Scientist: The target is an LTXXQ motif family protein from Prevotella, possibly just one domain of it: MLFFLFIAALTISAHEPQEEQKFSPEKFDAELHLFIINEAKLSPQEAAKFFPVYREMQNKQRGLYDRQRKLVTMTPNDESSCMKAIKERDDIDLEMKRIQKTYHERFLDLLPASKVYAVLKAEDKFYRHVFRRFNRNKPQFNWPQMQQQQRRGQQGNQK

The starting design is a 74-residue minibinder: MLRFFLRLLTEEFEKLLKKPGTTADDLIEAFRDVAPEVIERMDDDDDEDDEAIDEFLKALFYYVMDALREHEEK

Where does it sit?

Colleague: Mostly its third helix lies against the target. It meets a hydrophobic surface formed by target Phe23, Pro25, Phe28, Tyr127, Val130 and Phe131, and a neighboring helix bearing Tyr65 and Arg69. Charged target residues, including Lys97, Glu123, Asp124, Arg128 and Arg132, border the site. All structures and binding effects here are computed predictions, not laboratory measurements. Each mutant is compared with the incumbent, the best design so far.

Scientist: Take Asp54Gly, Lys58Arg and Met65Leu together. Binder Asp54 pairs with target Arg128, Lys58 pairs with Glu123 and lies against Tyr127, and Met65 touches Phe23, Pro25 and Phe28.

Colleague: Predicted binding is weaker. The mutant has no reliable placement on the target, so its contacts are unknown, and no single substitution can be blamed.

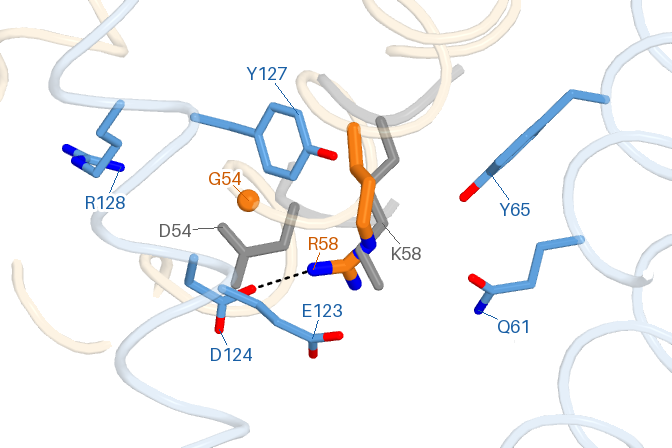
Lys58Arg and Asp54Gly near target Glu123, Tyr127 and Arg128, with old side chains gray, new ones orange and target residues blue. These views use one predicted model apiece and draw its polar contacts as dashes; the text goes by what most predictions agree on, which may be fewer bonds.

Scientist: What about Leu6Trp, Arg32Gly and Phe61Gln? Binder Leu6 grazes target Gln68 and Val72, Arg32 grazes Asn135, and Phe61 nestles among Phe28, Tyr127, Val130 and Phe131.

Colleague: Predicted binding is much weaker, and the complex is uncertain. A polar glutamine in that hydrophobic cluster is a plausible cause, though the other substitutions could contribute.

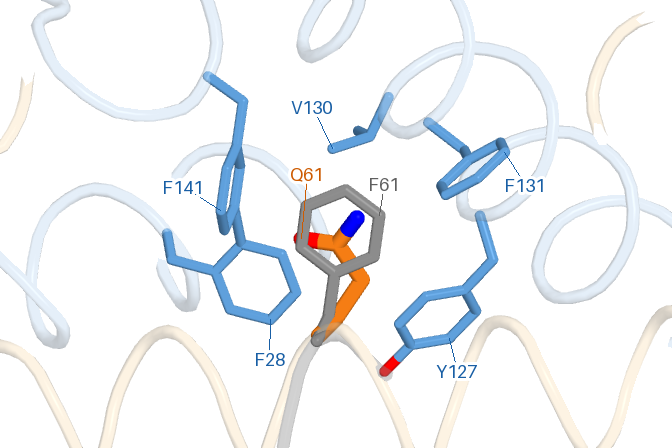
Phe61Gln among target Phe28, Tyr127, Val130 and Phe131.

Scientist: And Asp66Glu? The binder's Asp66 forms a salt bridge with target Arg69 but sits near the target's own Asp66.

Colleague: Predicted binding is about the same. The binder shifts, its Glu66 reaches target Arg62, and its Glu70 takes up target Arg69. Its second helix loses some contact with target Phe131 and Phe134, so gains and losses may cancel.

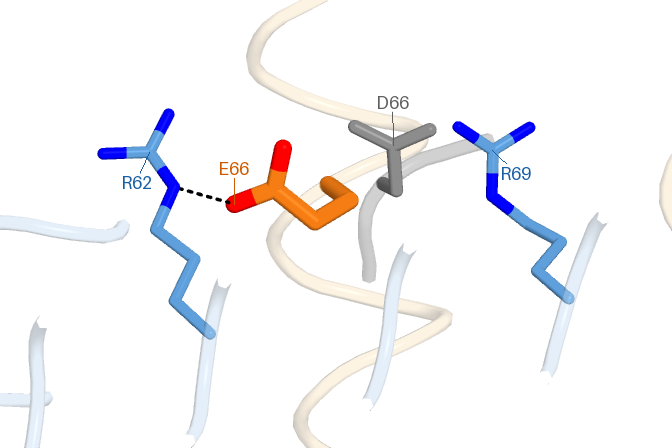
Asp66Glu with target Arg62 and Arg69.

Scientist: Next come Arg3Trp, Glu55Trp and Lys58Ile. These binder residues form salt bridges with target Asp93, Lys97 and Glu123, respectively.

Colleague: The prediction is much weaker binding, with no dependable docking arrangement. Hydrophobic side chains cannot replace those charge pairs, which may explain the combined loss.

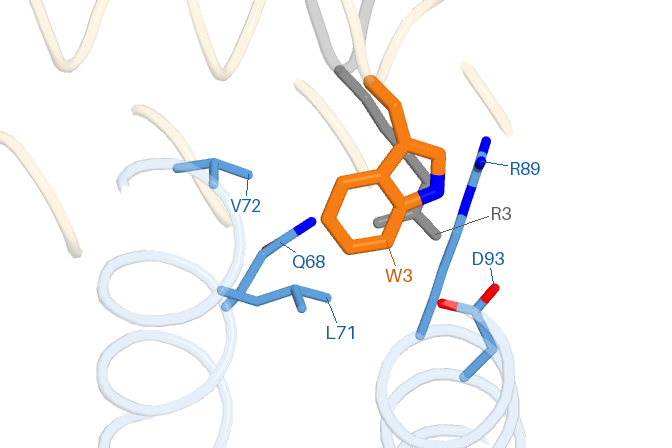
Arg3Trp near target Val72, Arg89 and Asp93.

Scientist: How about Arg32Trp, Leu68Ala and Arg69Gln? Binder Arg32 and Leu68 only brush target Asn135 and Phe23, while binder Arg69 rests on target Pro25, near Arg62.

Colleague: Predicted binding is far weaker, and the binder's position is unresolved. The modest original contacts don't explain so large a drop.

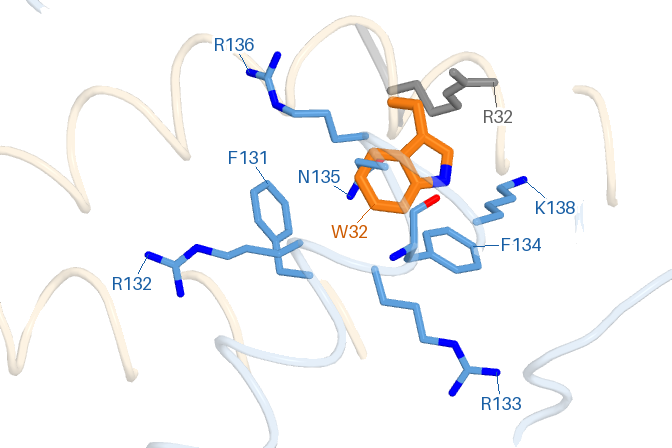
Arg32Trp near target Phe134, Asn135 and Arg136, with the mutant laid onto the earlier design's pose.

Scientist: What does Val64Leu do? Binder Val64 has no consistent contact with the target.

Colleague: It makes predicted binding much stronger, and this mutant becomes the incumbent. Leu64 reaches target Phe23, and the binder shifts so that its Leu68 settles against Pro25. The longer side chain probably helps seat the third helix on this hydrophobic patch.

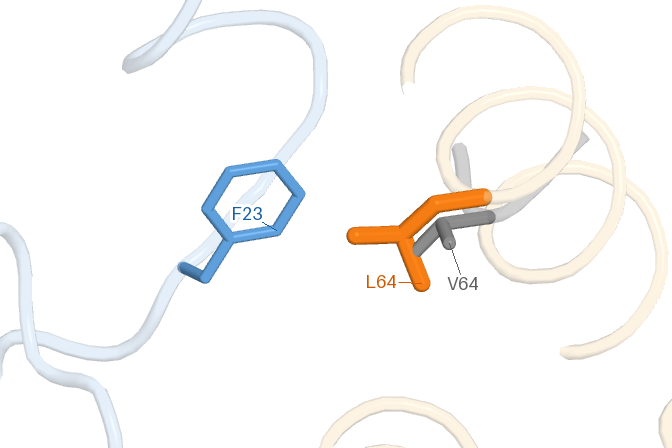
Val64Leu beside target Phe23.

Scientist: With Leu64 carried forward, consider Lys15Gln, Glu48Arg and Leu68Ser. Binder Lys15 and Glu48 make no lasting target contact, and Leu68 lies against target Phe23 and Pro25.

Colleague: Predicted binding is weaker. In a shifted complex, binder Gln15 stays clear, Arg48 brushes target Arg128, and Ser68 keeps Pro25 but loses Phe23. Reduced hydrophobic cover is a likely contributor, though it isn't isolated.

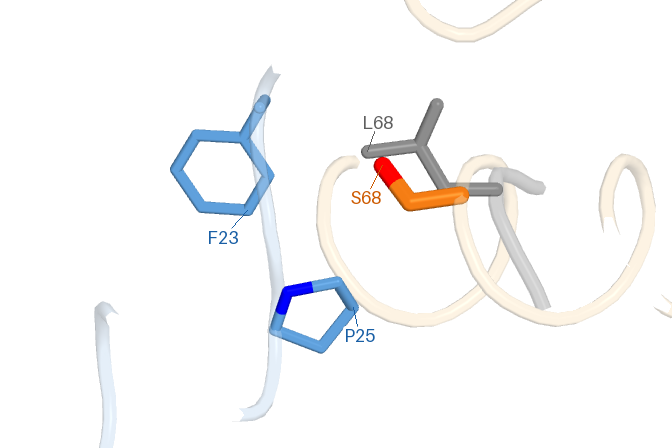
Leu68Ser with target Phe23 and Pro25.

Scientist: Now Arg3Glu, Asp54Gly and Lys58Arg. Binder Arg3 faces target Arg89, a like charge, and Asp54 pairs with Arg128. Binder Lys58 hydrogen-bonds to target Gln61, pairs with Glu123 and touches Tyr127.

Colleague: Together they give much weaker predicted binding. The binder moves, and its Glu3 gains a salt bridge with target Arg89. However, Gly54 cannot hold Arg128, and Arg58 lies against Tyr65 and Tyr127 without a charge partner. Those central losses may outweigh the peripheral gain.

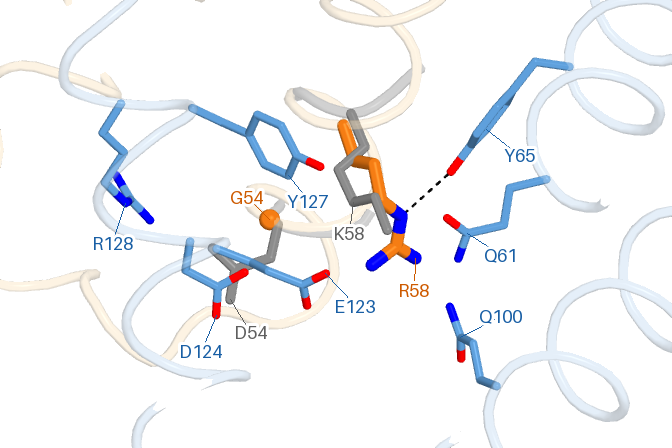
Lys58Arg and Asp54Gly near target Tyr65, Glu123, Tyr127 and Arg128.

Scientist: What about Lys58Leu alone, at the lysine that meets target Gln61, Glu123 and Tyr127?

Colleague: Predicted binding is far weaker. Leu58 touches target Tyr65 and Tyr127 but makes neither polar interaction, and the binder shifts, drawing its Ala35, Val38 and Ile39 off target Phe131. The charged tip seems to help position the whole binder.

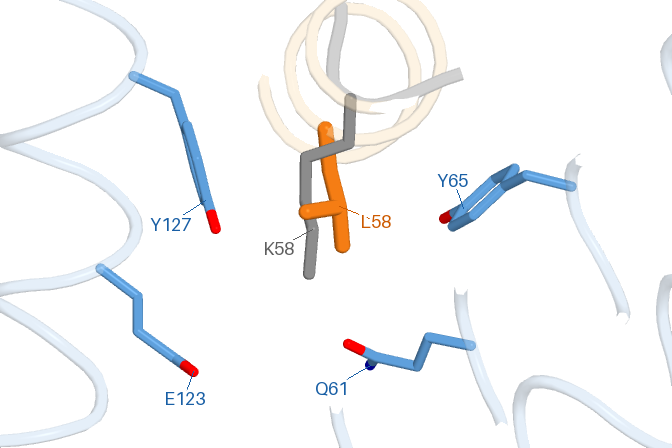
Lys58Leu with target Gln61, Tyr65, Glu123 and Tyr127.

Scientist: And Lys58Arg alone, starting from those same lysine contacts?

Colleague: There is little change in predicted binding. Arg58 stays against target Tyr127 and pairs with Asp124 instead of Glu123. Either long, positive side chain apparently suits this acidic spot, so arginine alone doesn't account for the earlier losses that included it.

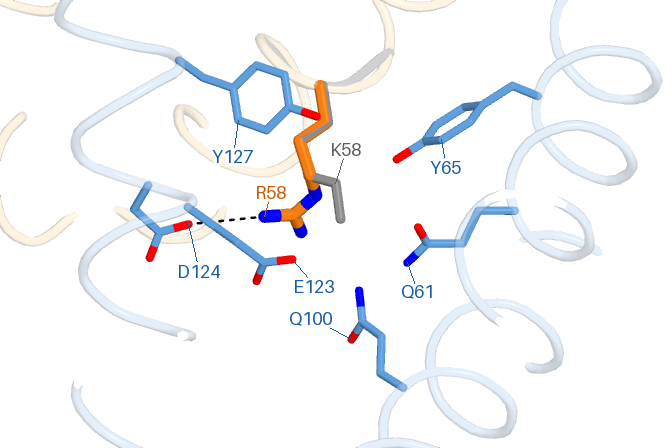
Lys58Arg near target Glu123, Asp124 and Tyr127.

Scientist: What happens with Tyr63Gln? Binder Tyr63 lies along target Arg69 and hydrogen-bonds to its backbone and to Gln68.

Colleague: Predicted binding holds about level. Gln63 only skims target Tyr65 and Arg69, while binder Leu6 gains contact with Gln68, and Arg32 and Leu64 with Phe134. Either these compensate, or the tyrosine contributes less than its contacts suggest.

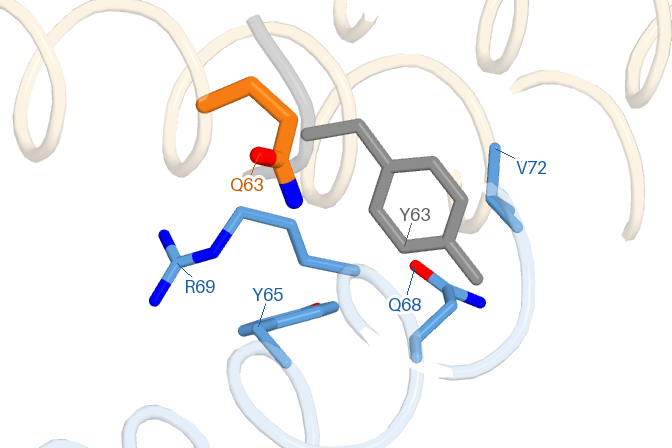
Tyr63Gln near target Tyr65, Gln68 and Arg69.

Scientist: Then Met42Phe, in the binder's loop? The methionine touches target Arg128, Phe131 and Arg132.

Colleague: Predicted binding is essentially unchanged. Phe42 makes no steady target contact, while binder Phe4 and Leu8 meet the target's tail around Trp143 to Met146. The methionine's contacts appear replaceable.

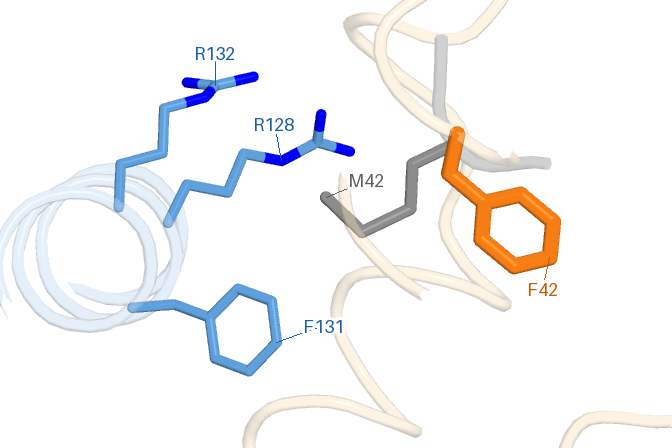
Met42Phe with target Arg128, Phe131 and Arg132.

Scientist: How does Ile28Tyr fare? Binder Ile28, in the second helix, rests against target Phe134.

Colleague: Predicted binding is weaker. Tyr28 keeps target Phe134 and adds both side-chain contact and a backbone hydrogen bond with Phe23. But the binder shifts, and its Leu64 and Leu68 lose Phe23. The larger ring may displace more useful contacts than it makes.

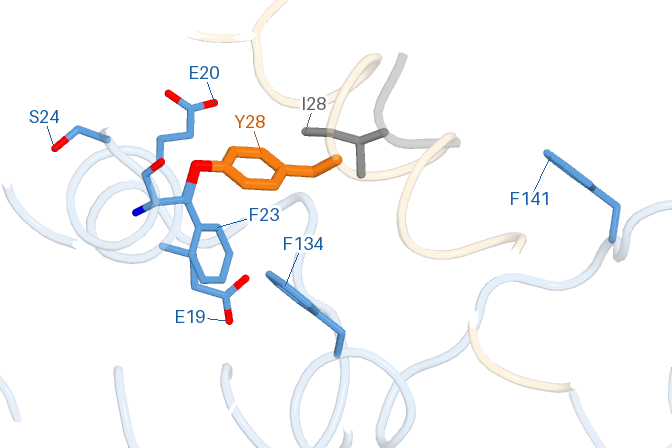
Ile28Tyr with target Phe23 and Phe134.

Scientist: What about Asp54Gly by itself? Binder Asp54 pairs with target Arg128, yet presses close to the like-charged Asp124.

Colleague: The result is weaker predicted binding. Gly54 just grazes target Asp124, the salt bridge is gone, and binder Met42 loses its contacts. The attraction to Arg128 probably outweighs the repulsion, and glycine may also loosen the helix. This fits both earlier mutants containing Gly54.

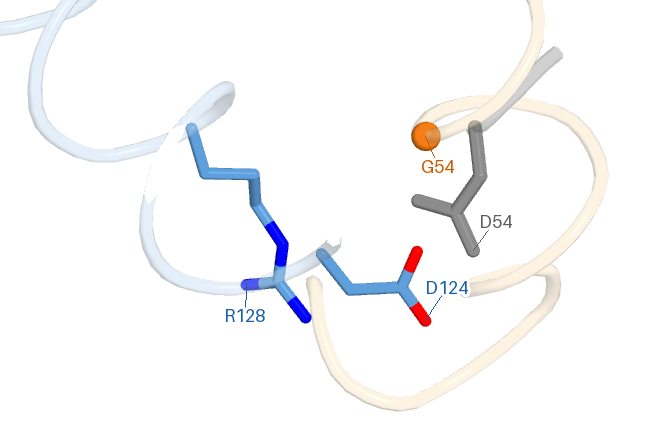
Asp54Gly with target Asp124 and Arg128.

Scientist: Consider Pro36Asp, Ile39Phe and Ile53Thr. Binder Pro36 brushes target Asn135, Ile39 touches Phe131, Arg132 and Asn135, and Ile53 lies against Arg128.

Colleague: Predicted binding is stronger, so all three enter the new incumbent. With the binder shifted, Asp36 pairs with target Arg136, and Phe39 adds Phe134 to the isoleucine's contacts. Thr53 only skims Arg128, and binder Met42 lets go. An acid beside arginine and a ring beside phenylalanines are both plausible gains, but their shares can't be separated.

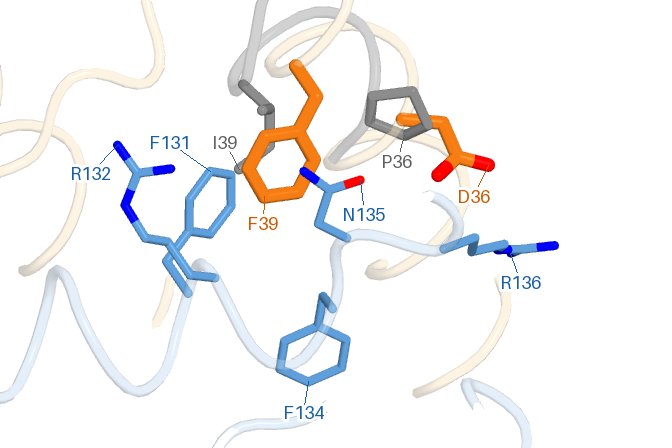
Ile39Phe and Pro36Asp near target Phe131, Phe134 and Arg136, with the old binder laid onto the new pose.

Scientist: On that incumbent, what does Ala59Thr do? Binder Ala59 sits against target Tyr65.

Colleague: Predicted binding stays much as it is. Thr59 keeps that contact, and binder Lys58 hydrogen-bonds to target Gln61 while lying less snugly against Glu123. There seems to be room for a slightly larger side chain, without any reward.

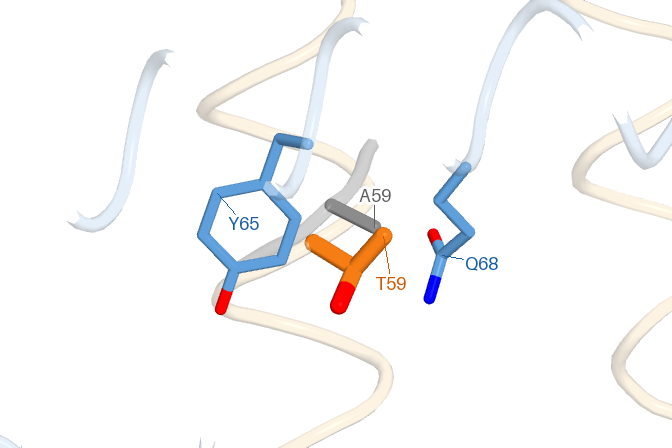
Ala59Thr with target Tyr65 and Gln68.

Scientist: And Asp47Gly? This binder loop residue has no persistent target contact.

Colleague: It makes no real difference to predicted binding. Gly47 doesn't engage the target either, so the position probably contributes little to the interface.

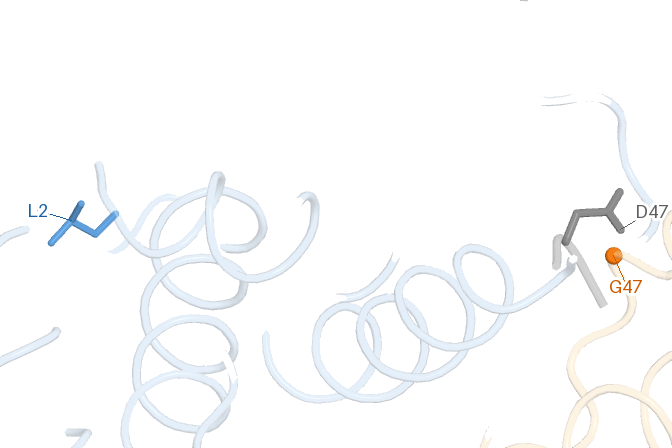
Asp47Gly with target Leu2.

Scientist: What of Glu29Tyr, Tyr62Arg and Glu72Gln? Binder Glu29 pairs with target Arg136, Tyr62 lies against Arg62 and Tyr65, and Glu72 sits near the like-charged Glu26.

Colleague: Predicted binding is about even with the incumbent's. Binder Arg62 pairs with target Asp29, touches Tyr65 and hydrogen-bonds to Tyr127, and Gln72 hydrogen-bonds to Glu26. Meanwhile, binder Tyr29 loses Arg136, and Ala35, Phe39 and Leu57 each give up some packing. These changes may offset one another.

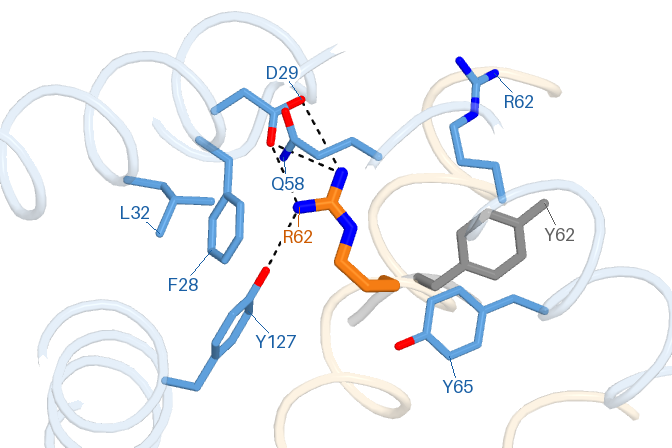
Tyr62Arg near target Asp29, Arg62, Tyr65 and Tyr127.

Scientist: How about Asp44Arg? Binder Asp44, in the loop, holds target Arg132 through a salt bridge and a backbone hydrogen bond.

Colleague: Predicted binding is roughly the same, although Arg44 makes no steady target contact. The lost pair may be worth little at an exposed edge, and binder Asp46 also serves target Arg132 in the incumbent.

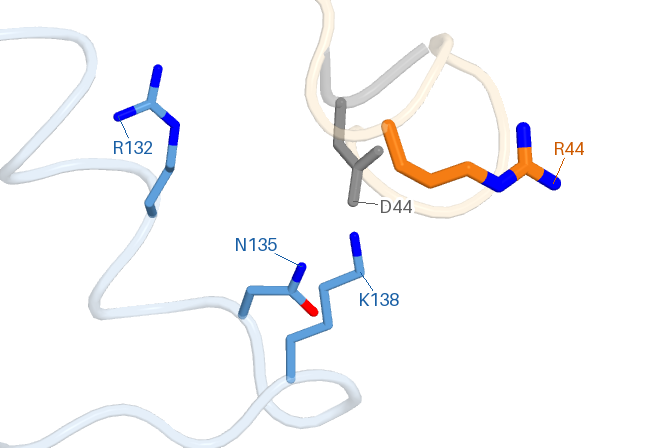
Asp44Arg near target Arg132 and Asn135.

Scientist: Which design comes out best overall?

Colleague: The one carrying Pro36Asp, Ile39Phe, Ile53Thr and Val64Leu. Its predicted binding is much stronger than the starting design's, and its interface is modelled with confidence: MLRFFLRLLTEEFEKLLKKPGTTADDLIEAFRDVADEVFERMDDDDDEDDEATDEFLKALFYYLMDALREHEEK

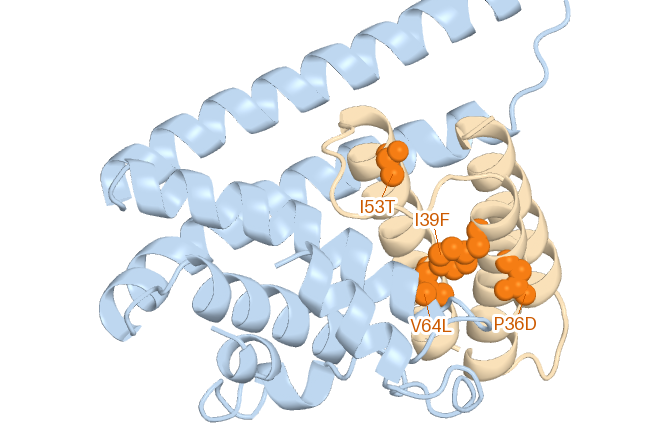
The whole final complex, with the target pale blue, the binder pale orange and side chains that differ from the start as orange spheres.

Scientist: So what does this target want from a binder?

Colleague: The predictions favor a hydrophobic center. Binder Leu57, Leu60 and Phe61 cover target Phe131, with Phe61 also reaching Phe28 and Tyr127, while Met65 and Leu68 cover Phe23 and Pro25. Support for these comes from contacts and combined substitutions. Leucine over valine at binder position 64 is the clearest single gain, although its own Phe23 contact isn't steady in the final model, so it may act partly by seating the helix.

Around that center, the predictions favor matched charges: lysine or arginine at binder position 58 for target Glu123 or Asp124, and aspartate at 54 for target Arg128. On the second helix, they favor Asp36 facing target Arg136 and Phe39 against Phe131 and Phe134, as a set with Thr53. Binder positions 42, 44, 47, 59, 63 and 66 each tolerate the substitution tried.

They argue against leucine at binder position 58, glycine at 54 and a bulky tyrosine at 28, and less directly against polar residues at 61 or 68. Above all, avoid adding contacts at the cost of those that seat the third helix.